# Nanobody mutants against a LuxR family transcriptional regulator

Target, a LuxR family transcriptional regulator: MRILLADDAALLREALGALLERLGHEIVATAHDAPDLIARYRSLETAPDLVITDVRMPPTRTDDGLRAALDIRAMSPGQPILALSQYVADRYARDLLTLPEGAVGYLLKERVNRVADFRQALETVADGGTVIDAEVTRHLLRQERPGPLESLTAREREVLALMAEGAANREIATKLFISDAAVRKHIGNIFAGLGLQPADENRRVRAILTFLHAR

Starting nanobody, numbered sequentially along the chain: QVQLQESGGGLVQAGGSLRLSCAASGRDPNILAEGWFRKAPGKEREFVAAIFWDDDFEYYADSVKGRFAFSRDNAKNTVYLQMNSLKPEDTAVYYCVAFHMLNVSSEGGYDYEYWGQGTQVTVSS

Predicted complex (target, then binder):
């Protein structure tokens, strides 16, 4: 099928394009940010069979890819679109996934490692179906359920438990046999899962208190 | 923080070979892909080769297919680029690049892509 691919990560954009070509698809254009995605889409004489886009792209690196996808669907209501990302922009994700025409998907980037499943997901979305990664579904549903720790993965709960014991990030990395960068990323995900905003003060302390009160 | 350290660059005559190494310190188990880009003076940065970690799919730019070979040593967290039949147009700074994945998040942001400092490869005619 003819694919328009948008991702601001140069390595992944090139590698994913090559994988898609190996699967028998044609990359008709690539884009490196959300304005570029829109410009490339408008410049094609024939609409692509599928648009694959990241969520966090320039200029804001928050939800620009999903907003661009919604803009494309406003221009072309039936255009198959797959969001391929590690991030969920809750408002726009729901707007995209509930469009009445279907032909939408939201997958984690790790799905490309399961080539047969990835291929099937591409075909399903291009044929007008809907594909939602189970982790994306679970993340979106957390906003509607009680239980403050239910939004956290098992690994995130391990990290939070160590924080509550007073462990510093380096100590957590050592105990779990992971990098300092991975610990910081888990802590960022914990804050998001507990609804703690970047502008909030004392997020670490609030997260610890949430854990201790929920036990 | 993944840190990437390239080595193995240098000066070589046309037709010769070099092997570049990229060692990652603080390697994160969530790395999806690794690869190489190059930048020659007066040219835009160009893709050279990439590998996905879990399925060993290797991808090469058309300009290097059949001459460059990608390999890795999982025990050492090291990726290699064997460059054979080198040409003067292969002269560039070569960058090791890694793409990192995280759990699903609505707020937390990390850099998705880590770049090494680069290693000079010079091919004399």
């Amino acid at each position: 099928m003819r694919i328009l691919l948008a991702d601001d990560a140069a390595l992944l954009r090139e590698a994913l394009g090559a994988l898609l070509e190996r699967l028998g698809h044609e990359i008709v254009a690539t884009a490196h940010d959300a304005p570029d995605l829109i410009a490339r889409y408008r410049s094609l004489e024939t609409a692509p069979d599928l648009v694959i886009t990241d969520v966090r792209m320039p200029p804001t690196r928050t939800d620009d890819g999903l907003r661009a996808a919604l803009d494309i669907r406003a221009m072309s209501p039936g255009q198959p679109i797959l969001a391929l990302s590690q991030y969920v922009a809750d408002r726009y994700a729901r707007d995209l996934l509930t469009l009445p025409e279907g032909a939408v998907g939201y997958l984690l980037k790790e799905r490309v490692n399961r080539v047969a499943d990835f291929r099937q997901a591409l075909e399903t979305v291009a044929d007008g179906g809907t594909v939602i990664d189970a982790e994306v579904t679970r993340h979106l549903l957390r906003q509607e359920r009680p239980g403050p720790l239910e939004s956290l993965t098992a690994r995130e709960r391990e990290v939070l438990a160590l924080m509550a014991e007073g462990a510093a990030n380096r100590e957590i990395a050592t105990k779990l046999f992971i990098s300092d960068a991975a610990v910081r990323k888990h802590i960022g995900n914990i804050f998001a899962g507990l609804g703690l905003q970047p502008a909030d003060e004392n997020r670490r302390v609030r997260a610890i208190l949430t854990f201790l009160h929920a036990r | 923080q993944v840190q990437l350290q390239e080595s193995g660059g240098g000066l070589v005559q046309a037709g010769g070979s070099l092997r570049l190494s990229c060692a990652a310190s603080g390697r994160d188990p969530n790395i999806l892909a690794e690869g190489w880009f190059r930048k020659a003076p007066g040219k835009e940065r160009e893709f050279v080769a990439a590998i996905f970690w879990d399925d060993d799919f290797e991808y090469y730019a058309d300009s290097v297919k059949g001459r460059f070979a990608f390999s890795r040593d999982n025990a050492k967290n090291t990726v290699y680029l064997q460059m054979n039949s080198l040409k003067p147009e292969d002269t560039a700074v070569y960058y090791c690049v890694a793409f990192h994945m995280l759990n699903v998040s609505s707020e937390g942001g990390y850099d998705y892509e880590y770049w090494g400092q680069g290693t000079q490869v010079t091919v004399s005619s």

Nothing here is measured: the structures are computed, and each mutation's effect is inferred from how a prediction model rates the interface.

## Val97→Tyr

With Val97→Tyr in CDR3 of the starting design, the initial baseline, predicted affinity falls sharply. The valine sits against the target's Leu11, and the mutant has no reliably modelled binding pose. A tyrosine ring is probably too large for the space beside that leucine.

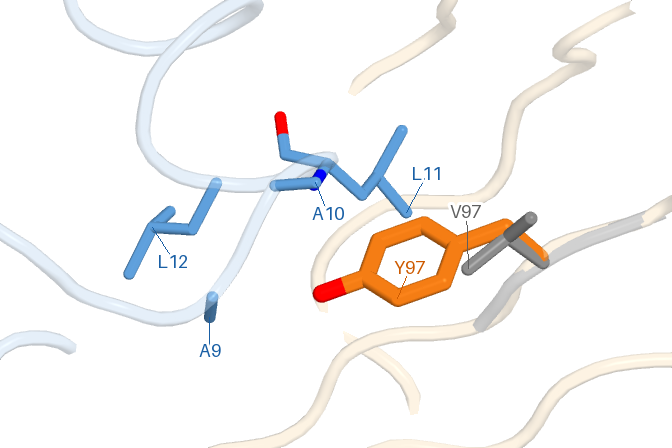
Val97→Tyr overlaid on the baseline pose by target Ala9 to Leu12, with the old side chain gray, the new one orange and target residues blue. Each close-up shows one of several predicted models, with close polar atoms joined by dashes; only those that persist from model to model count as bonds in the text.

## Tyr59→Phe and Glu113→Ile

Pairing Tyr59→Phe in CDR2 with Glu113→Ile in CDR3 causes a large fall in predicted affinity. In the baseline, Tyr59 lies along target Ala15, Ala18 and Leu19, while Glu113 hydrogen-bonds to the backbone of target Ala10 and Leu11. The mutant cannot be placed with confidence. Isoleucine's side chain cannot make those bonds, a plausible cause, although the tyrosine's hydroxyl disappears too.

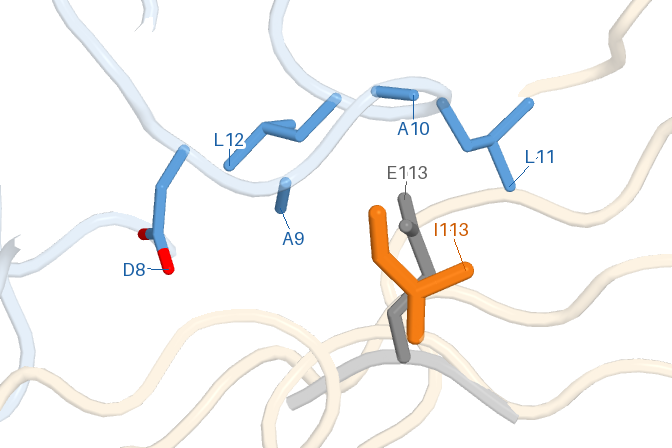
Glu113→Ile overlaid on the baseline pose near target Ala9, Ala10 and Leu11.

## Glu34→Met and Ser105→Tyr

Glu34→Met in CDR1 and Ser105→Tyr in CDR3 together make predicted affinity rise steeply, and this mutant becomes the baseline. Ser105 has no lasting target contact, whereas the tyrosine reaches target Leu108, Glu135 and His139 and hydrogen-bonds to the backbone of Val136. Met34 only grazes target Leu11, as the glutamate does, but it removes a charge beside a hydrophobic surface. Either change could be responsible.

Elsewhere, binder Phe52 gains target Leu16 and binder Phe57 loses target Leu19. The target's Arg22 acquires a salt bridge from binder Asp55 and a hydrogen bond from binder Tyr59.

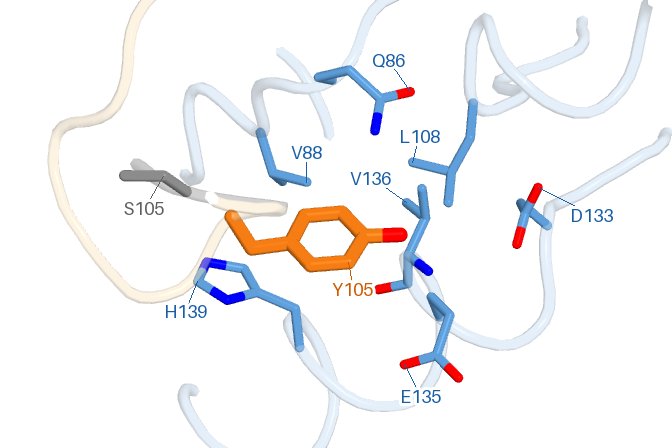
Ser105→Tyr with target Leu108, Glu135, Val136 and His139.

## Val104→Gln

Val104→Gln in CDR3 leaves predicted affinity about level, so the baseline stands. The valine brushes target Gln86 and Leu108, and the glutamine brushes Gln86 and Tyr87, suggesting a peripheral position. Binder Tyr112 gains contact with target Gln86, while Gly109 loses its backbone hydrogen bond to target Arg56. Binder Asp111 loses both a salt bridge to target Lys109 and an unfavorable approach to target Asp54, changes that may offset each other.

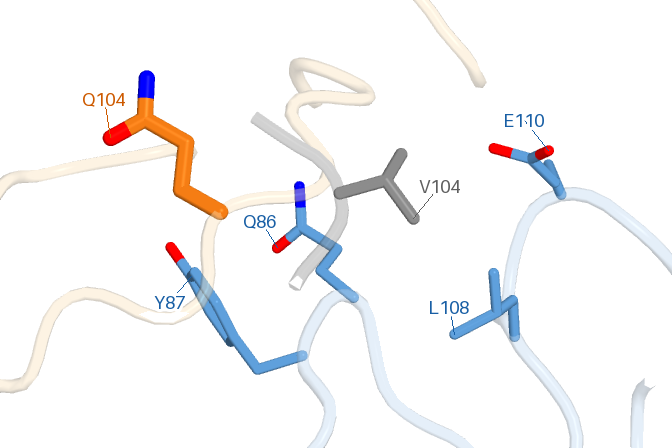
Val104→Gln with target Gln86, Tyr87 and Leu108.

## Ala33→Val

After Ala33→Val in CDR1, predicted affinity is essentially unchanged, and alanine is kept. Valine retains the contact with target Leu11 and adds Ala15, but the pose shifts. Binder Asp55 and Tyr59 lose their bonds to target Arg22, and Tyr105 leaves target Glu135, perhaps cancelling the extra packing.

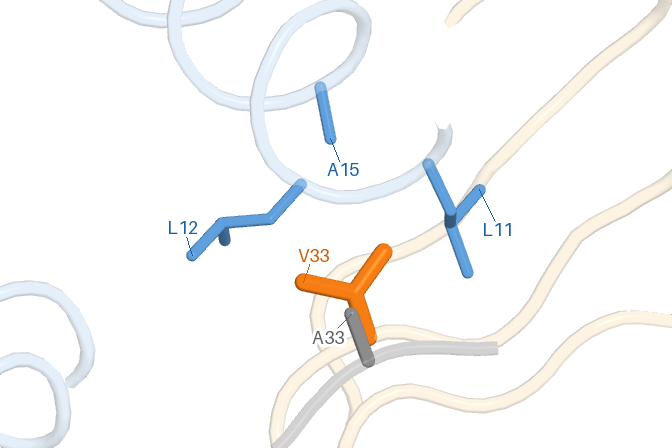
Ala33→Val with target Leu11, Leu12 and Ala15.

## Phe52→Pro

Predicted affinity falls a long way with Phe52→Pro in CDR2. The phenylalanine covers a hydrophobic patch made of target Leu12, Ala15, Leu16, Leu19 and Val112, and without it the model finds no convincing pose. Proline probably cannot fill that space and may also distort the binder's backbone.

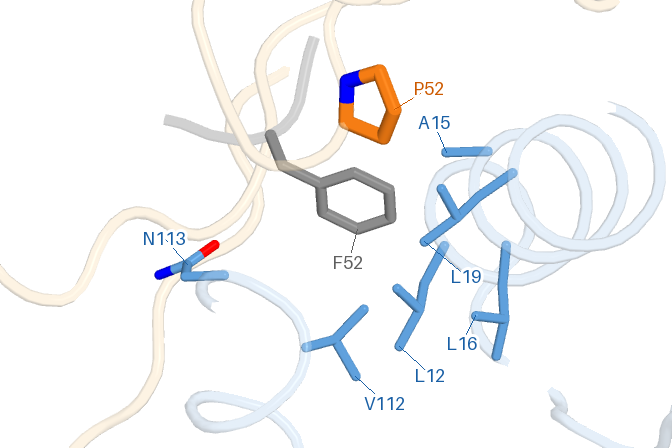
Phe52→Pro with target Leu12, Ala15, Leu16, Leu19 and Val112.

## Glu113→Phe

Glu113→Phe in CDR3 makes predicted affinity fall heavily, leaving the pose uncertain. The glutamate nestles against target Ala9, Ala10 and Leu11 and bonds to the backbone of the latter two. They begin a helix, where free backbone NH groups and a partial positive charge suit a carboxylate. Neither phenylalanine nor the earlier isoleucine can cap a helix this way, which could explain both results.

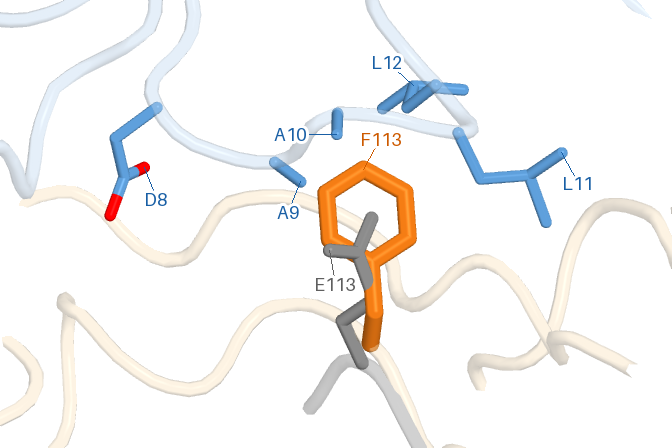
Glu113→Phe overlaid on the baseline pose near target Ala9, Ala10 and Leu11.

## Leu32→Gln and Asp111→Tyr

Combining Leu32→Gln in CDR1 with Asp111→Tyr in CDR3 brings a steep fall in predicted affinity. Both original residues meet the target's Lys109, Leu32 through packing and Asp111 through a salt bridge. No dependable pose emerges for the mutant. Tyrosine removes the like-charge pairing with target Asp54, but it also forfeits the salt bridge and adds bulk, while glutamine makes a hydrophobic position polar. Their effects cannot be separated.

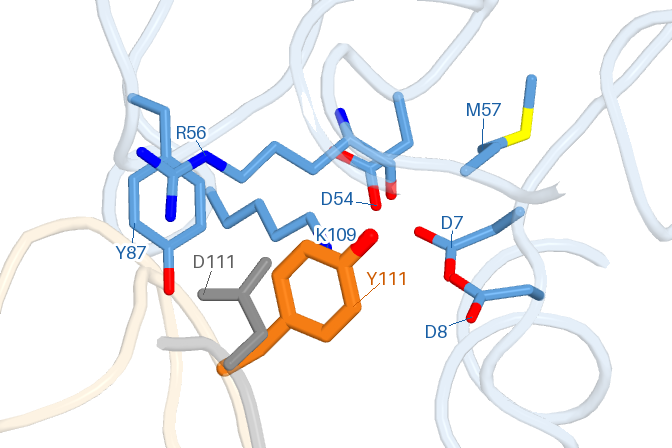
Asp111→Tyr overlaid on the baseline pose near target Asp54, Arg56 and Lys109.

## Phe52→Tyr and Tyr110→Asn

With Phe52→Tyr in CDR2 and Tyr110→Asn in CDR3, predicted affinity falls far below the baseline. Tyr110 only skims target Arg56, whereas Phe52 occupies the hydrophobic patch around target Leu16. The mutant's placement is unresolved. Burying a hydroxyl among leucines could be costly, and would agree with the proline result in suggesting a close nonpolar fit, but Asn110 may contribute as well.

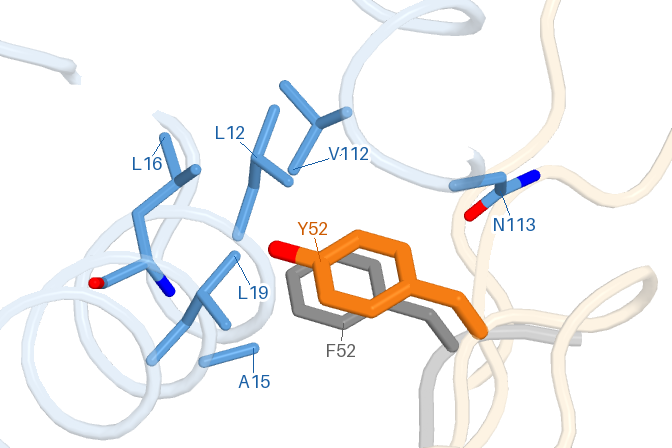
Phe52→Tyr with target Leu12, Leu16, Leu19 and Val112.

## Asp55→Ile

Asp55→Ile in CDR2 produces a clear rise in predicted affinity and is carried into the baseline. The aspartate's salt bridge with target Arg22 gives way to isoleucine resting against target Asn113 and Val115. Binder Phe57 also gains target Ala18 and Leu19. Three binder residues give up contacts: Phe37 with target Glu14, Asp54 with target Asn113, and Tyr59 with target Leu19. The new nonpolar packing appears to be worth more than the salt bridge, which water may weaken.

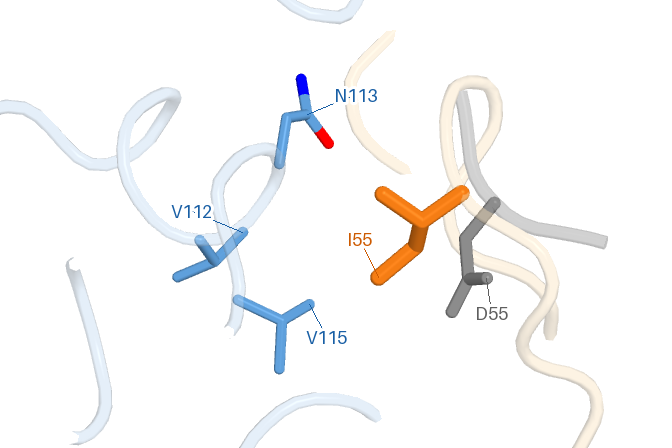
Asp55→Ile with target Val112, Asn113 and Val115, the earlier binder overlaid on the new pose.

## Val104→Leu and Tyr105→Ile

The neighboring CDR3 mutations Val104→Leu and Tyr105→Ile lead to a large fall in predicted affinity. In this baseline, Val104 touches target Leu108 and Tyr105 touches target His139. The mutant has no trustworthy pose. Both replacements could still make nonpolar contacts, so these modest interactions do not explain the size of the fall.

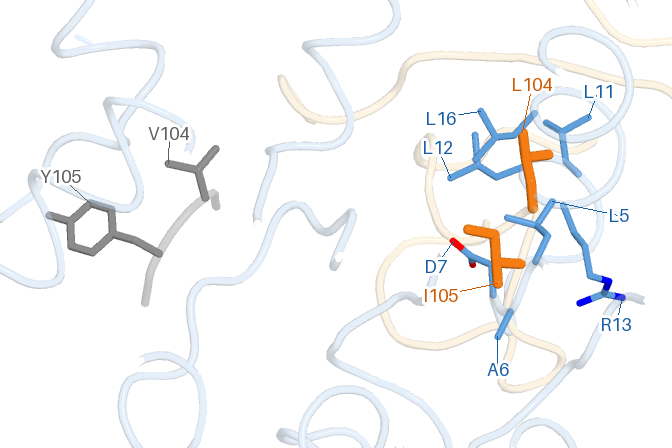
Val104→Leu and Tyr105→Ile overlaid on the baseline pose, with target residues including Leu11, Leu12 and Leu16.

## Ile31→Asn and Val104→Gln

Predicted affinity falls when Ile31→Asn in CDR1 accompanies Val104→Gln in CDR3. Neither residue at position 31 holds a persistent target contact, and position 104 trades target Leu108 for a glancing touch on Gln86. Binder Asp54 gains packing and a hydrogen bond with target Asn113, and binder Tyr112 reaches target Gln86. These contacts offer no clear reason for the fall.

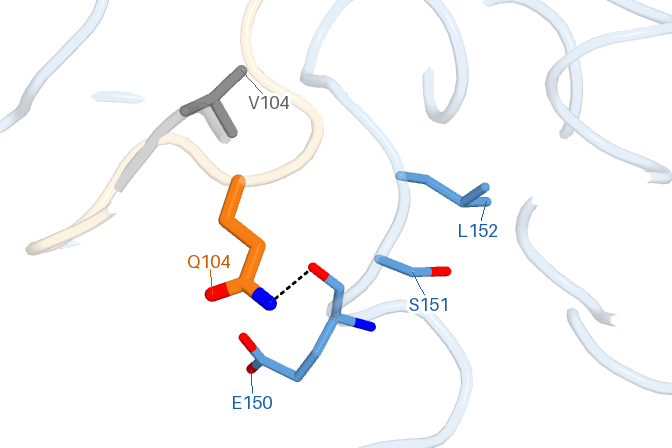
Val104→Gln, with the earlier binder overlaid on the new pose and target Glu150, Ser151 and Leu152 drawn.

## Met101→Leu and Tyr105→Thr

Met101→Leu with Tyr105→Thr, both in CDR3, makes little difference to predicted affinity, and neither is adopted. Leucine preserves the methionine's contacts with target Gln86 and Glu110. Threonine only just reaches target His139, while binder Tyr112 picks up target Gln86. At least alongside Leu101, an aromatic ring at 105 seems dispensable.

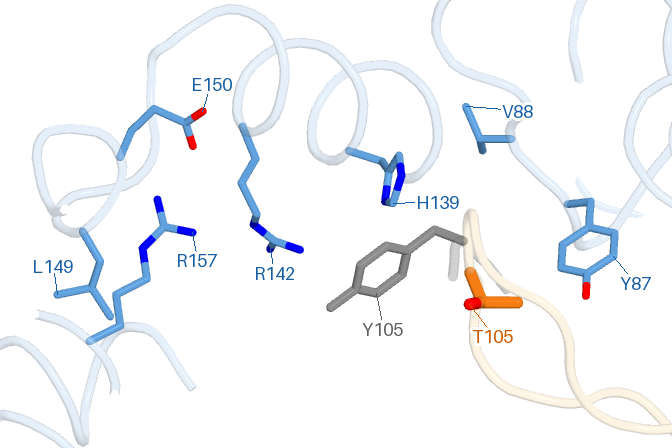
Tyr105→Thr with target Tyr87, Val88, His139 and Arg142.

## Tyr112→Ser

Predicted affinity holds steady with Tyr112→Ser in CDR3, and the baseline keeps its tyrosine. That residue has no consistent target contact, whereas serine hydrogen-bonds to target Gln86. Such a bond may simply replace one with water, for little net gain.

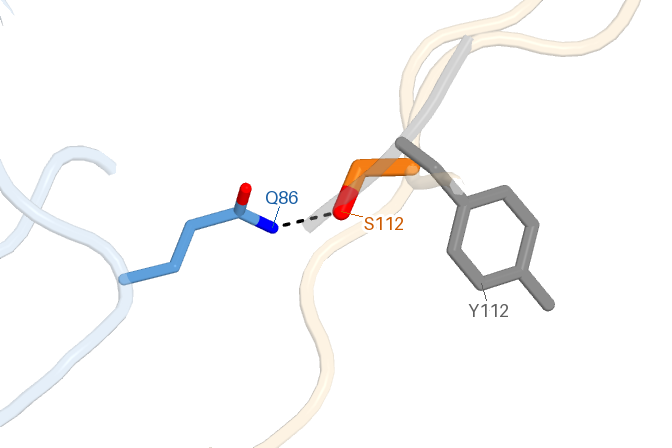
Tyr112→Ser with target Gln86, the earlier binder overlaid on the new pose.

## Asn30→Ser and Val104→Arg

Asn30→Ser in CDR1 plus Val104→Arg in CDR3 yields no appreciable change in predicted affinity, so neither is retained. Position 30 makes no regular target contact with either side chain. Arginine gives up the valine's contact with target Leu108 and merely skirts Tyr87. Tolerance of a long, charged residue suggests that position 104 has access to solvent.

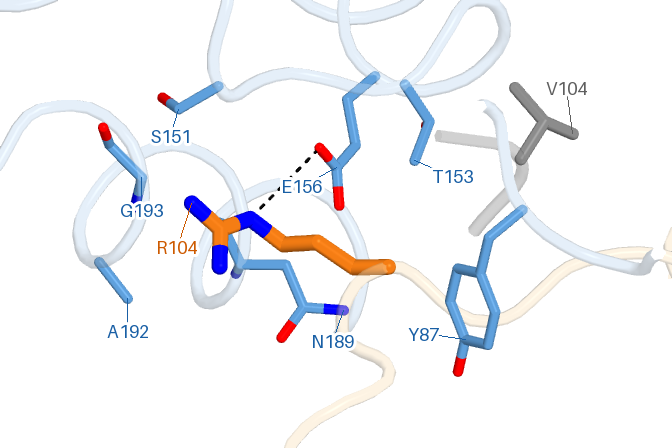
Val104→Arg, with the earlier binder overlaid on the new pose and target residues including Tyr87, Ser151 and Thr153.

## Val104→Gln with Ile55 present

Val104→Gln alone leaves predicted affinity near that of the current baseline, which stays in place. Contact with target Leu108 is again exchanged for a faint one with Gln86. The earlier fall with Ile31→Asn therefore probably stems from Asn31, alone or in combination, perhaps through an effect on the shape of CDR1.

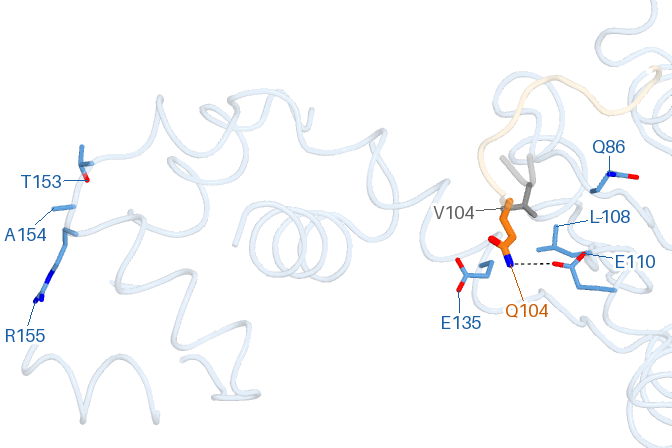
Val104→Gln with target residues including Gln86, Leu108 and Glu110.

## Ala33→Val with Ile55 present

On this baseline, Ala33→Val neither raises nor lowers predicted affinity noticeably, and it is not carried forward. Valine again adds target Ala15 to the Leu11 contact, but binder Phe52 loses target Leu12. The extra bulk seems to redistribute packing without improving it.

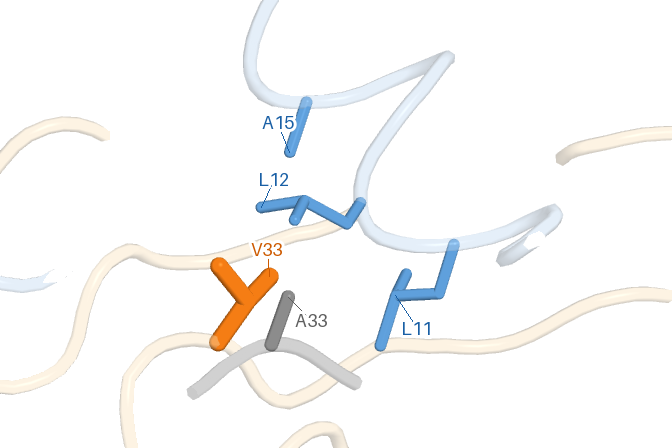
Ala33→Val beside target Leu11, Leu12 and Ala15.

## Leu102→Glu

With Leu102→Glu in CDR3, predicted affinity stays much the same, as does the baseline. The leucine has no stable target contact. Glu102 forms a backbone hydrogen bond with target Gln86, but nothing suggests that its new charge finds a partner.

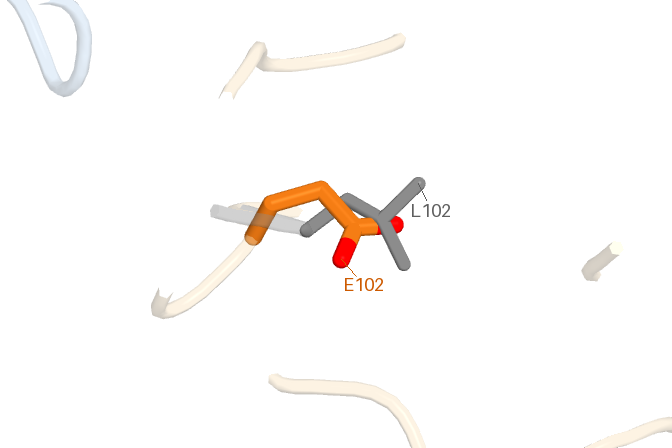
Leu102→Glu, with no target residue close enough to be drawn.

## The resulting design

The best design overall carries Glu34→Met, Asp55→Ile and Ser105→Tyr. Its interface is confidently modelled, and its predicted affinity is far above that of the starting nanobody.

Final sequence: QVQLQESGGGLVQAGGSLRLSCAASGRDPNILAMGWFRKAPGKEREFVAAIFWDIDFEYYADSVKGRFAFSRDNAKNTVYLQMNSLKPEDTAVYYCVAFHMLNVYSEGGYDYEYWGQGTQVTVSS

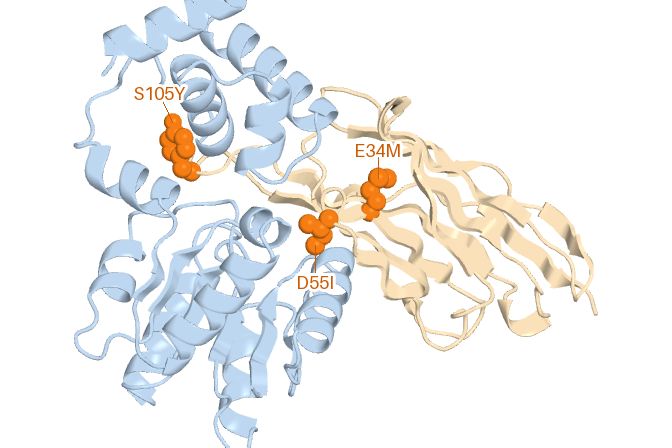
The whole final complex, with the target pale blue, the binder pale orange and the side chains that differ from the start as orange spheres.

## What this target wants from a binder

The predictions favor close nonpolar coverage of the target helix running from Ala10 to Arg22, together with nearby Val112 and Val115. Binder Phe52 is central, with Phe37, Phe47, Phe57, Tyr59 and Phe99 lining the same helix. Target Leu11 suits compact neighbors: valine at binder position 97, and alanine or valine at 33. At 55, isoleucine reaching target Asn113 and Val115 is preferred to aspartate pairing with Arg22.

Among polar contacts, the clearest preference is for binder Glu113 bonding to the backbone at the start of that helix. Leu32 and Asp111, which meet target Lys109, are worth preserving, although they are only tested together. The same caveat applies to the favorable pair Met34 and Tyr105. Binder positions 102, 104 and 112 accept polar replacements, but new hydrogen bonds to target Gln86 bring no predicted benefit.

The predictions argue against a bulky ring at 97, proline and possibly tyrosine at 52, and hydrophobic side chains at 113. They also disfavor Leu104 combined with Ile105, and probably asparagine at 31, even though that position has no steady contact with the target.